Side-chain swaps in a minibinder against an S1 motif protein

The target was an S1 motif domain-containing protein from Actinomycetes, possibly a single domain of it: MAQTAERGRRTVLEKLEQGQVCKGVVSSIERFGAFVDIGGFDGLVNVAELTWAHHFEAVSDIVEVGQEVTIVVLGVDVERERASFSLKALYPDPLEEFARVQFGRVVPGRVERVVRIGAFVQVHENFAGLVPIHELAERDADQPESVLQIDDEVMVEVAGINLHRRRILLSLRS

The starting design was an 82-residue minibinder: GIKVFKMDLTNNEFFEFVDVILALEKIWIGNGILSEKEFSKKFKLSHEINEDGKPIYFLILTKELFDSLSDEQKEFLKRVNQ

Predicted structure:
Amino acid sequence: MAQTAERGRRTVLEKLEQGQVCKGVVSSIERFGAFVDIGGFDGLVNVAELTWAHHFEAVSDIVEVGQEVTIVVLGVDVERERASFSLKALYPDPLEEFARVQFGRVVPGRVERVVRIGAFVQVHENFAGLVPIHELAERDADQPESVLQIDDEVMVEVAGINLHRRRILLSLRS
Amino acid sequence: GIKVFKMDLTNNEFFEFVDVILALEKIWIGNGILSEKEFSKKFKLSHEINEDGKPIYFLILTKELFDSLSDEQKEFLKRVNQ
């Protein structure tokens, strides 16, 4: 009985392949993610793999125990009997889509935060870009708020995108 | 001591520089070690626009602040310094 169940669990794990799409049920929720039972094996959806959304407060905001989900297998460790899953991998990366569509274009945005290196401007539900400080102050970075304030609505050019670093360079100059 | 950096950054280098600035703010202000005002006495970021319309950045900071950066970030600043 115990050996048959263990062999069944290992058999499921040995058949999993990276990129495979599986249906499963959320079996438990932790601060670091959600475990998903795919029929004889529980794998982990890390908190970073739940959604492309920019912010959420808790794993339970995205999924709940007993919920049917579809996951993508990110990796399998047969020796440690672990598998990593993703919910968000079923959907295209919104930054890649934004880069393809909006690069070089002027888009609406809202100033999210003003810091010494510039102003972060939310240009998409999932991310913000940076207007560099040299566009906000002539020489002294201590006064960027004289040009832009938090919650200001602006039109900004998408001047550069680095997908690896997930950074967007914006410009107020059109 | 005081460290001074003068930098003509590519776009990729600018993104890396952004990470340096944010790291210093997190380490010293975010963790409650220095107030905003106290930090500003130890850290200054400025720029000039050259004849081609490109920014040249200047970073002045105490050795204490510089030393709090990772080895990779310290090496980055040394590499991009003119």

The target site had a hydrophobic patch (Ile117, Phe120, Leu130, Pro132 and Leu169), along with positively charged Arg116, Arg165 and Arg167. The binder laid its first helix on the patch and met the arginines with acidic side chains, while two of its strands contacted the target stretch from His134 to Ala141.

All structures and binding changes here were computed by a prediction model, and none was measured in the lab. Every swap was made in the binder, starting from the best design so far, called the current lead. Residues numbered above 100 belong to the target.

1. The first-helix swap p.Glu25Asn left computed binding about the same. Glu25 had formed a salt bridge with target Arg116, which the shorter, neutral asparagine only grazed. That bridge appeared dispensable, and the starting design remained the current lead.

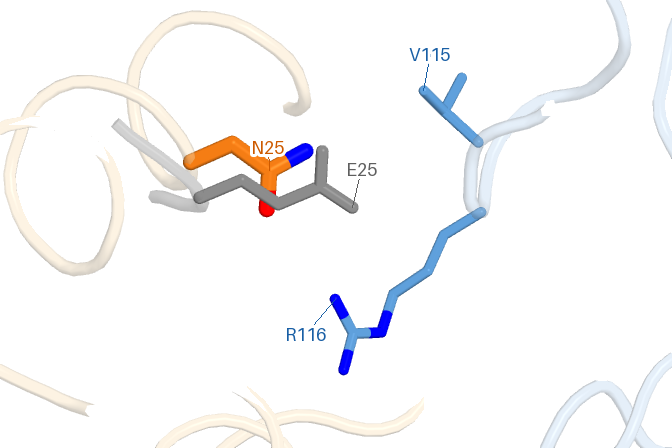
The p.Glu25Asn swap, with the old side chain gray, the new one orange, and target Val115 and Arg116 blue. Only one of the repeated predictions is pictured each time, with dashes for its possible hydrogen bonds; the text counts only contacts that most of the models share.

2. With p.Pro55Glu, in the third strand, computed binding went down sharply. Pro55 had rested against target His134, and the variant could not be placed reliably on the target. A flexible, charged side chain may have been a poor substitute for proline's compact, rigid ring.

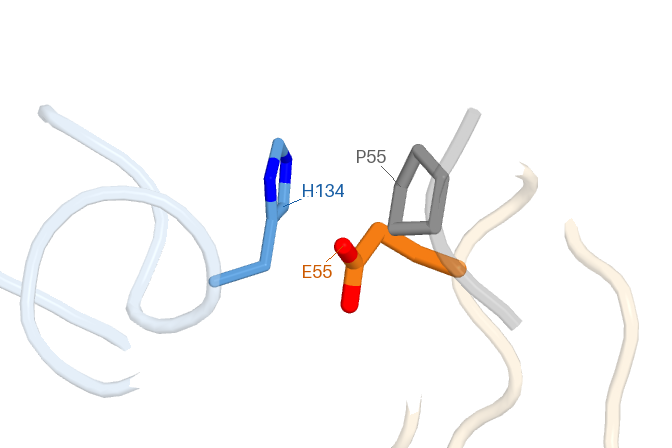
The p.Pro55Glu swap beside target His134.

3. Together, p.Phe17Tyr and p.Ile49Met were predicted to weaken binding. First-helix Phe17 had touched target Ile117, and second-strand Ile49 had touched His134. The added hydroxyl or the more flexible methionine could have disturbed the packing, but the variant's placement was too uncertain to tell.

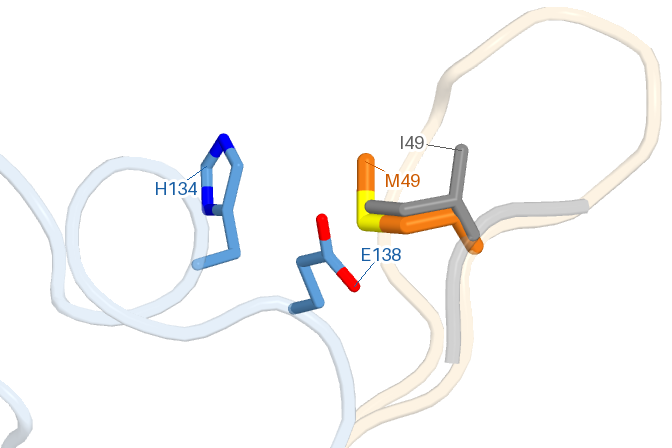
The p.Ile49Met swap with target His134 and Glu138.

4. The first-helix pair p.Phe15Trp and p.Asp19Glu made the modelled interaction much weaker. Phe15 had nestled against target Asn162, Arg167, Ile168 and Leu169, while Asp19 paired with Arg165 and Arg167. Both replacements were larger, suggesting crowding, though no dependable binding geometry emerged to confirm it.

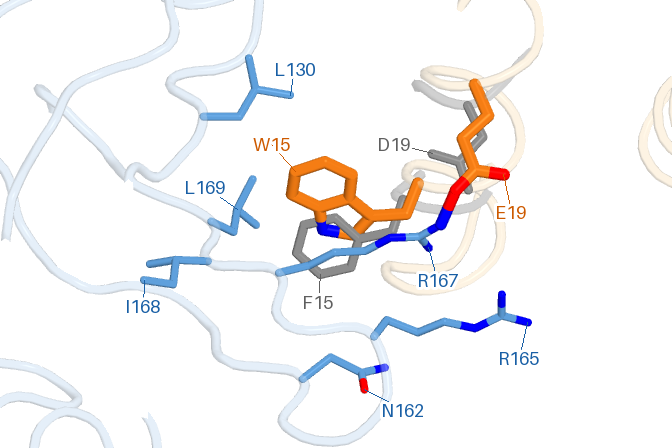
The p.Phe15Trp and p.Asp19Glu swaps among target Leu130, Asn162, Arg165, Arg167, Ile168 and Leu169.

5. Combining p.Leu22Ile and p.Pro55Ile gave far lower predicted affinity. First-helix Leu22 had leaned on target Phe120, and Pro55 on His134, but the new contacts were unresolved. Given round 2, losing proline may have been enough, although isoleucine's different branching at position 22 could also have mattered.

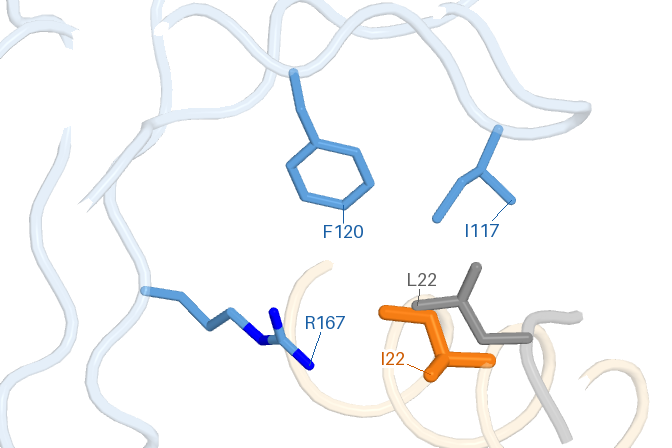
The p.Leu22Ile swap near target Ile117, Phe120 and Arg167.

6. The variant with p.Asn12His and p.Ser40Trp was far inferior by the score. Asn12, in the first helix, had hydrogen-bonded to target Asn162, and Ser40, in the second, to Arg116. Bulky rings may not have suited these small polar positions, but the predicted complex was unreliable and neither swap was tested alone.

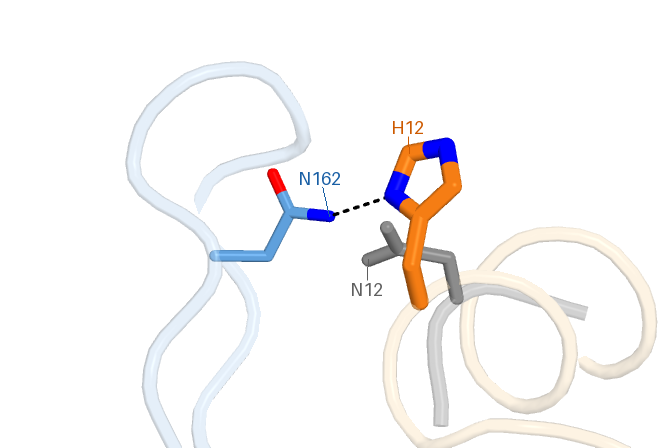
The p.Asn12His swap next to target Asn162.

7. With p.Ser40Trp and p.Pro55Arg, computed binding went down steeply. The original residues had contacted target Arg116 and His134 respectively, and the variant found no convincing position. Both sites had been altered in earlier large losses, so either could have been responsible. The starting design was still the current lead.

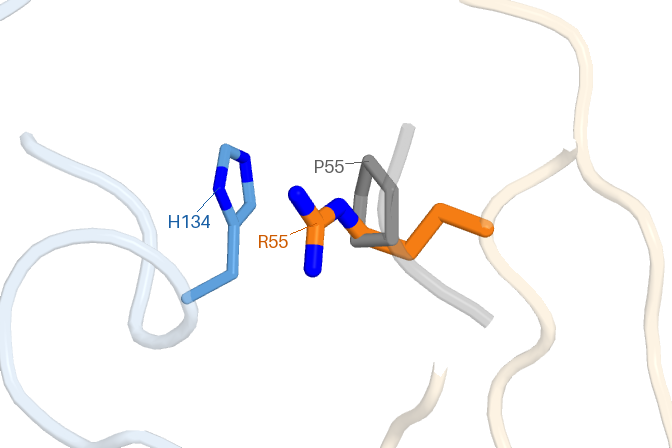
The p.Pro55Arg swap beside target His134.

8. The pair p.Val18Ala and p.Ser46His was predicted to strengthen binding and became the current lead. In the first helix, the smaller Ala18 kept target Ile117 but gave up Leu130. In the second strand, Ser46 had only skimmed target Arg139, whereas His46 lay against Asp140. Binder Asn11 also gained contact with Leu169, while His47 stopped packing against Arg139. The helix may have settled better, or the strand gripped better, but the two swaps were never separated.

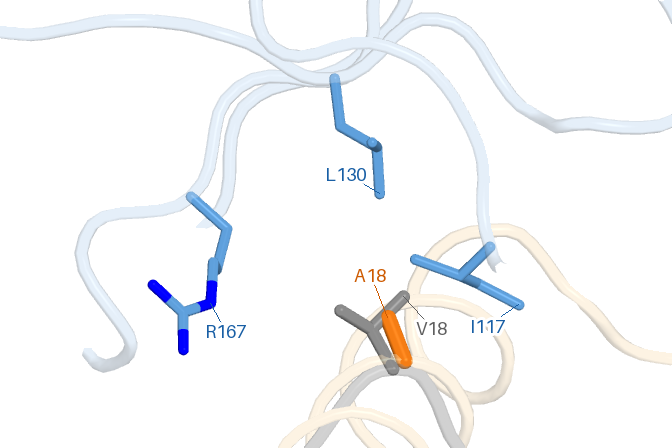
The p.Val18Ala swap with target Ile117, Leu130 and Arg167.

9. Introducing p.Phe14Leu and p.Lys44Ser left predicted affinity essentially level, so neither was kept. First-helix Phe14 had covered target Ile117, Leu130 and Pro132, while leucine reached only Pro132. Second-strand Ser44 lost the lysine's salt bridge to Asp140, and binder Glu25 no longer packed against Arg116. The contacts did not explain why these losses were tolerated.

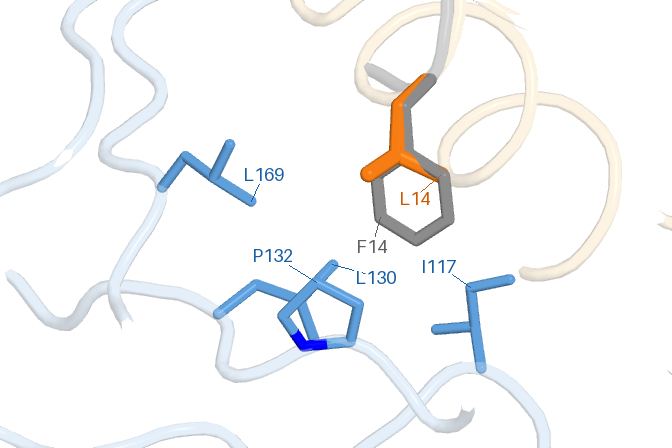
The p.Phe14Leu swap among target Ile117, Leu130, Pro132 and Leu169.

10. After p.Glu36Asp, in the second helix, computed binding went up, and the swap was carried forward. Aspartate preserved the salt bridge to target Arg116 and added a backbone hydrogen bond to it, although binder His46 lost its packing against Asp140. The shorter acid may have let the helix sit closer to the arginine.

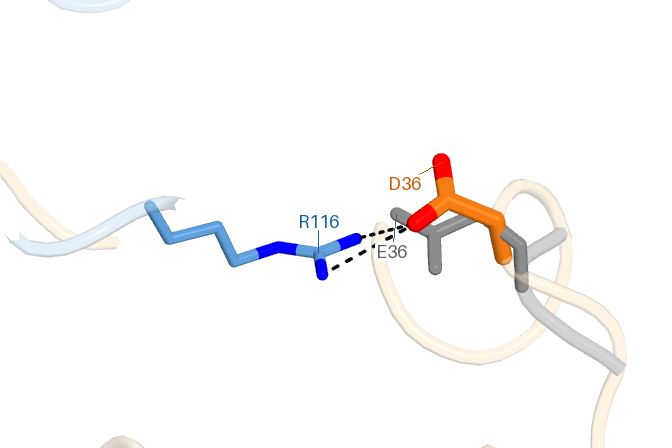
The p.Glu36Asp swap alongside target Arg116.

11. The swap p.Leu22Trp made the modelled interaction weaker. In the current lead, Leu22 touched target Val115 and Phe120. Tryptophan kept Phe120 but traded Val115 for Ile117, suggesting that its large ring fitted this part of the patch less well.

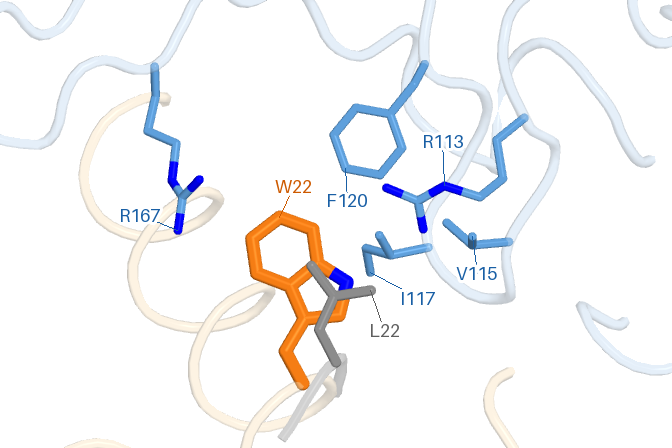
The p.Leu22Trp swap with target Arg113, Val115, Ile117, Phe120 and Arg167.

12. In the second strand, p.His47Phe made little difference to computed binding and was not adopted. His47 had touched target His134 and hydrogen-bonded to the backbone of Ala137. Phenylalanine lost that bond but spread across Ile133, His134, Ala137, Glu138 and Arg139. Backbone hydrogen bonds also formed from Phe47 to Arg139 and from binder Leu45 to Ala141. These gains may simply have offset the lost polar contact.

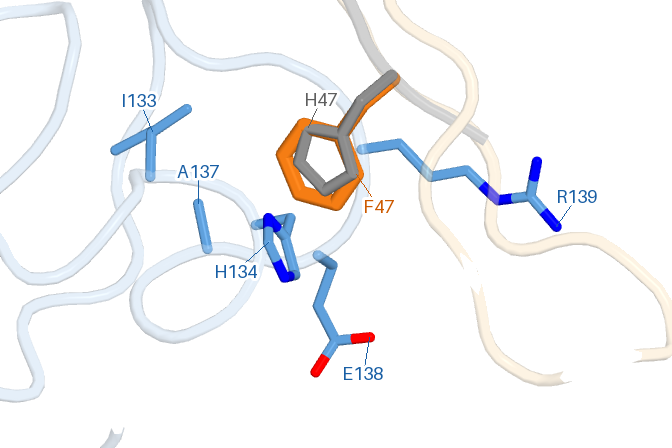
The p.His47Phe swap among target Ile133, His134, Ala137, Glu138 and Arg139.

13. With p.Lys44Asn, predicted affinity hardly moved, and the current lead stood. By this round Lys44 had no consistent contact with the target, and asparagine made none either, which fitted the neutral result.

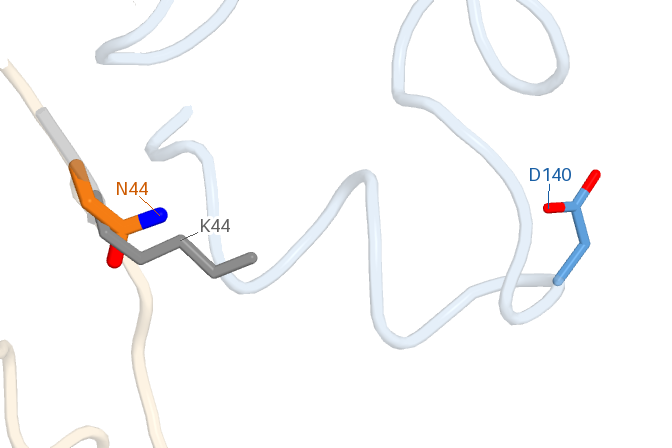
The p.Lys44Asn swap and target Asp140.

14. The p.Phe15Leu variant was superior by the score and became the current lead. Leucine held on to target Arg167, Ile168 and Leu169 but released Asn162. Elsewhere, binder Asn11 gained a hydrogen bond to the backbone of Ala159, and His46 both packed against and hydrogen-bonded to Asp140. A smaller hydrophobic side chain may have allowed the two surfaces to close up.

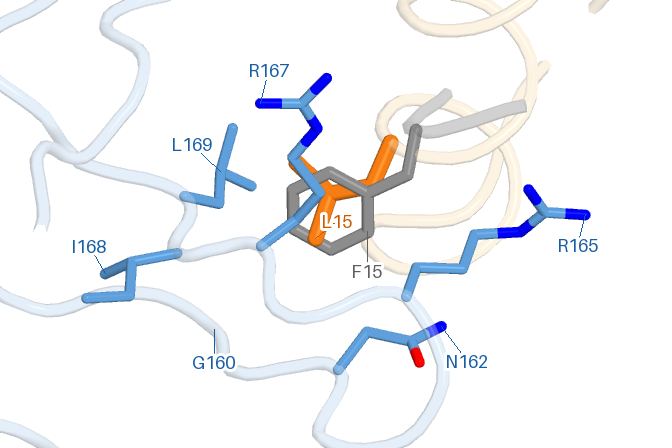
The p.Phe15Leu swap with target Gly160, Asn162, Arg165, Arg167, Ile168 and Leu169.

15. After p.Asn12Asp, the modelled interaction was about as strong as before, and asparagine stayed. Aspartate lost the hydrogen bond to target Asn162 and only brushed it and Ile161, while binder Leu15 slipped off Ile168. Neither lost contact appeared essential.

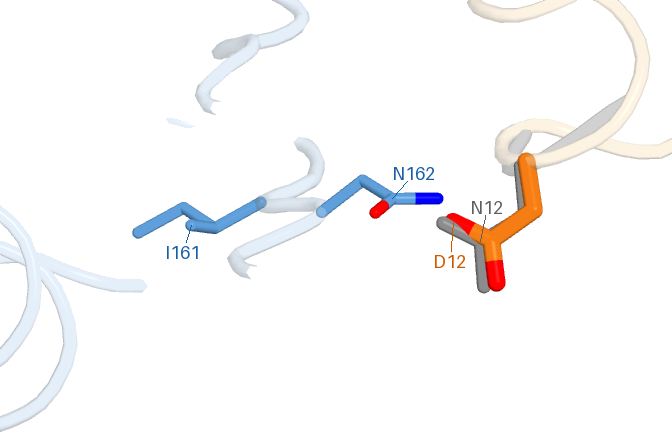
The p.Asn12Asp swap near target Ile161 and Asn162.

16. The first-helix swap p.Ile29Val left computed binding roughly unchanged and was set aside. Ile29 had scarcely reached target Arg116, and the shorter valine made no lasting contact, so there was probably little to lose. Binder Leu15 again parted from Ile168 without evident cost.

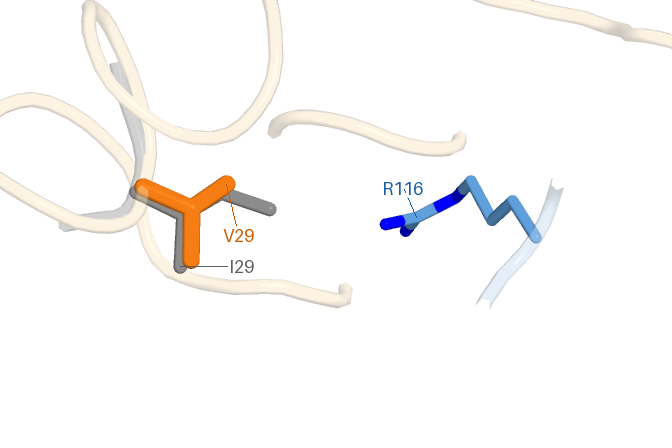
The p.Ile29Val swap and target Arg116.

17. Repeated on the current lead, now carrying Leu15, p.His47Phe gave similar predicted affinity and was not kept. Histidine had packed against target His134 and Ala137 and hydrogen-bonded to the latter's backbone. Phenylalanine exchanged that bond for added packing with Ile133, Glu138 and Arg139. As in round 12, broader contact brought no computed advantage.

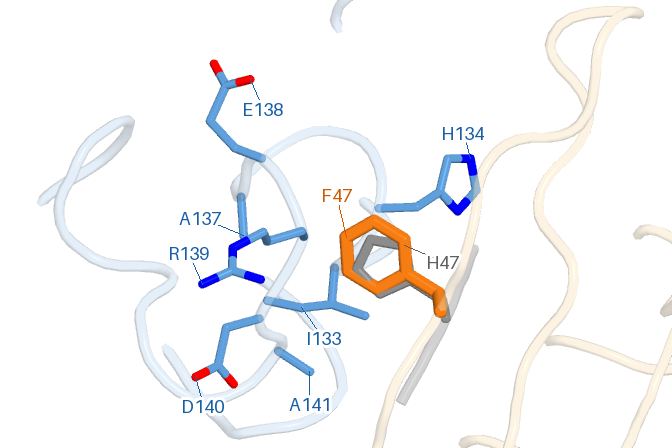
The p.His47Phe swap with target Ile133, His134 and Ala137 through Ala141.

The best design overall carried p.Phe15Leu, p.Val18Ala, p.Glu36Asp and p.Ser46His. Its computed binding was far stronger than the starting design's, and its interface was predicted with confidence.

Its sequence was: GIKVFKMDLTNNEFLEFADVILALEKIWIGNGILSDKEFSKKFKLHHEINEDGKPIYFLILTKELFDSLSDEQKEFLKRVNQ

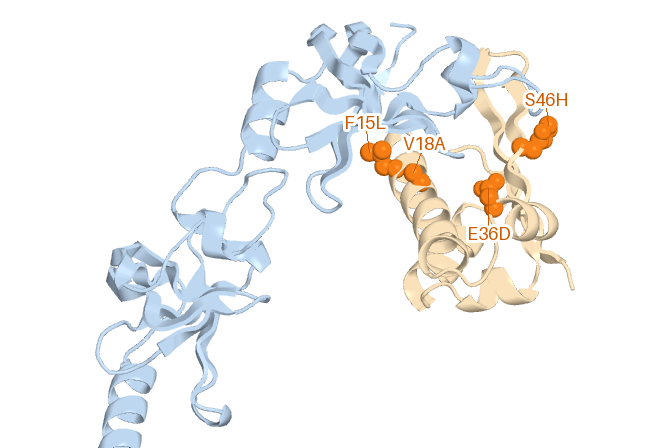
The final complex, with the target pale blue, the binder pale orange and side chains that differ from the start shown as orange spheres.

For this target, the predictions favored a binder helix with a hydrophobic face of moderate bulk. Binder Phe14, Phe17, Ala18 and Ile21 gathered around target Ile117, while Leu15 met Leu169 and Leu22 met Phe120. Leucine did better than phenylalanine at position 15 and better than tryptophan at 22. Acids matched the target's arginines, with binder Glu16 at Arg165, Asp19 at Arg165 and Arg167, and Asp36, preferred over glutamate, at Arg116.

Along the strands, the favored design held binder His47, Pro55 and Tyr57 against target His134, and His46 against Asp140, though His46 and Ala18 were supported only as a pair. Position 47 accepted either histidine or phenylalanine, and positions 12, 25, 29 and 44 tolerated modest changes.

The predictions argued against replacing Pro55, since every variant lacking it fared much worse, and against tryptophan at 22. Extra bulk at binder positions 12, 15, 19 and 40 also looked risky, as did Tyr17 with Met49, but that evidence came only from paired swaps.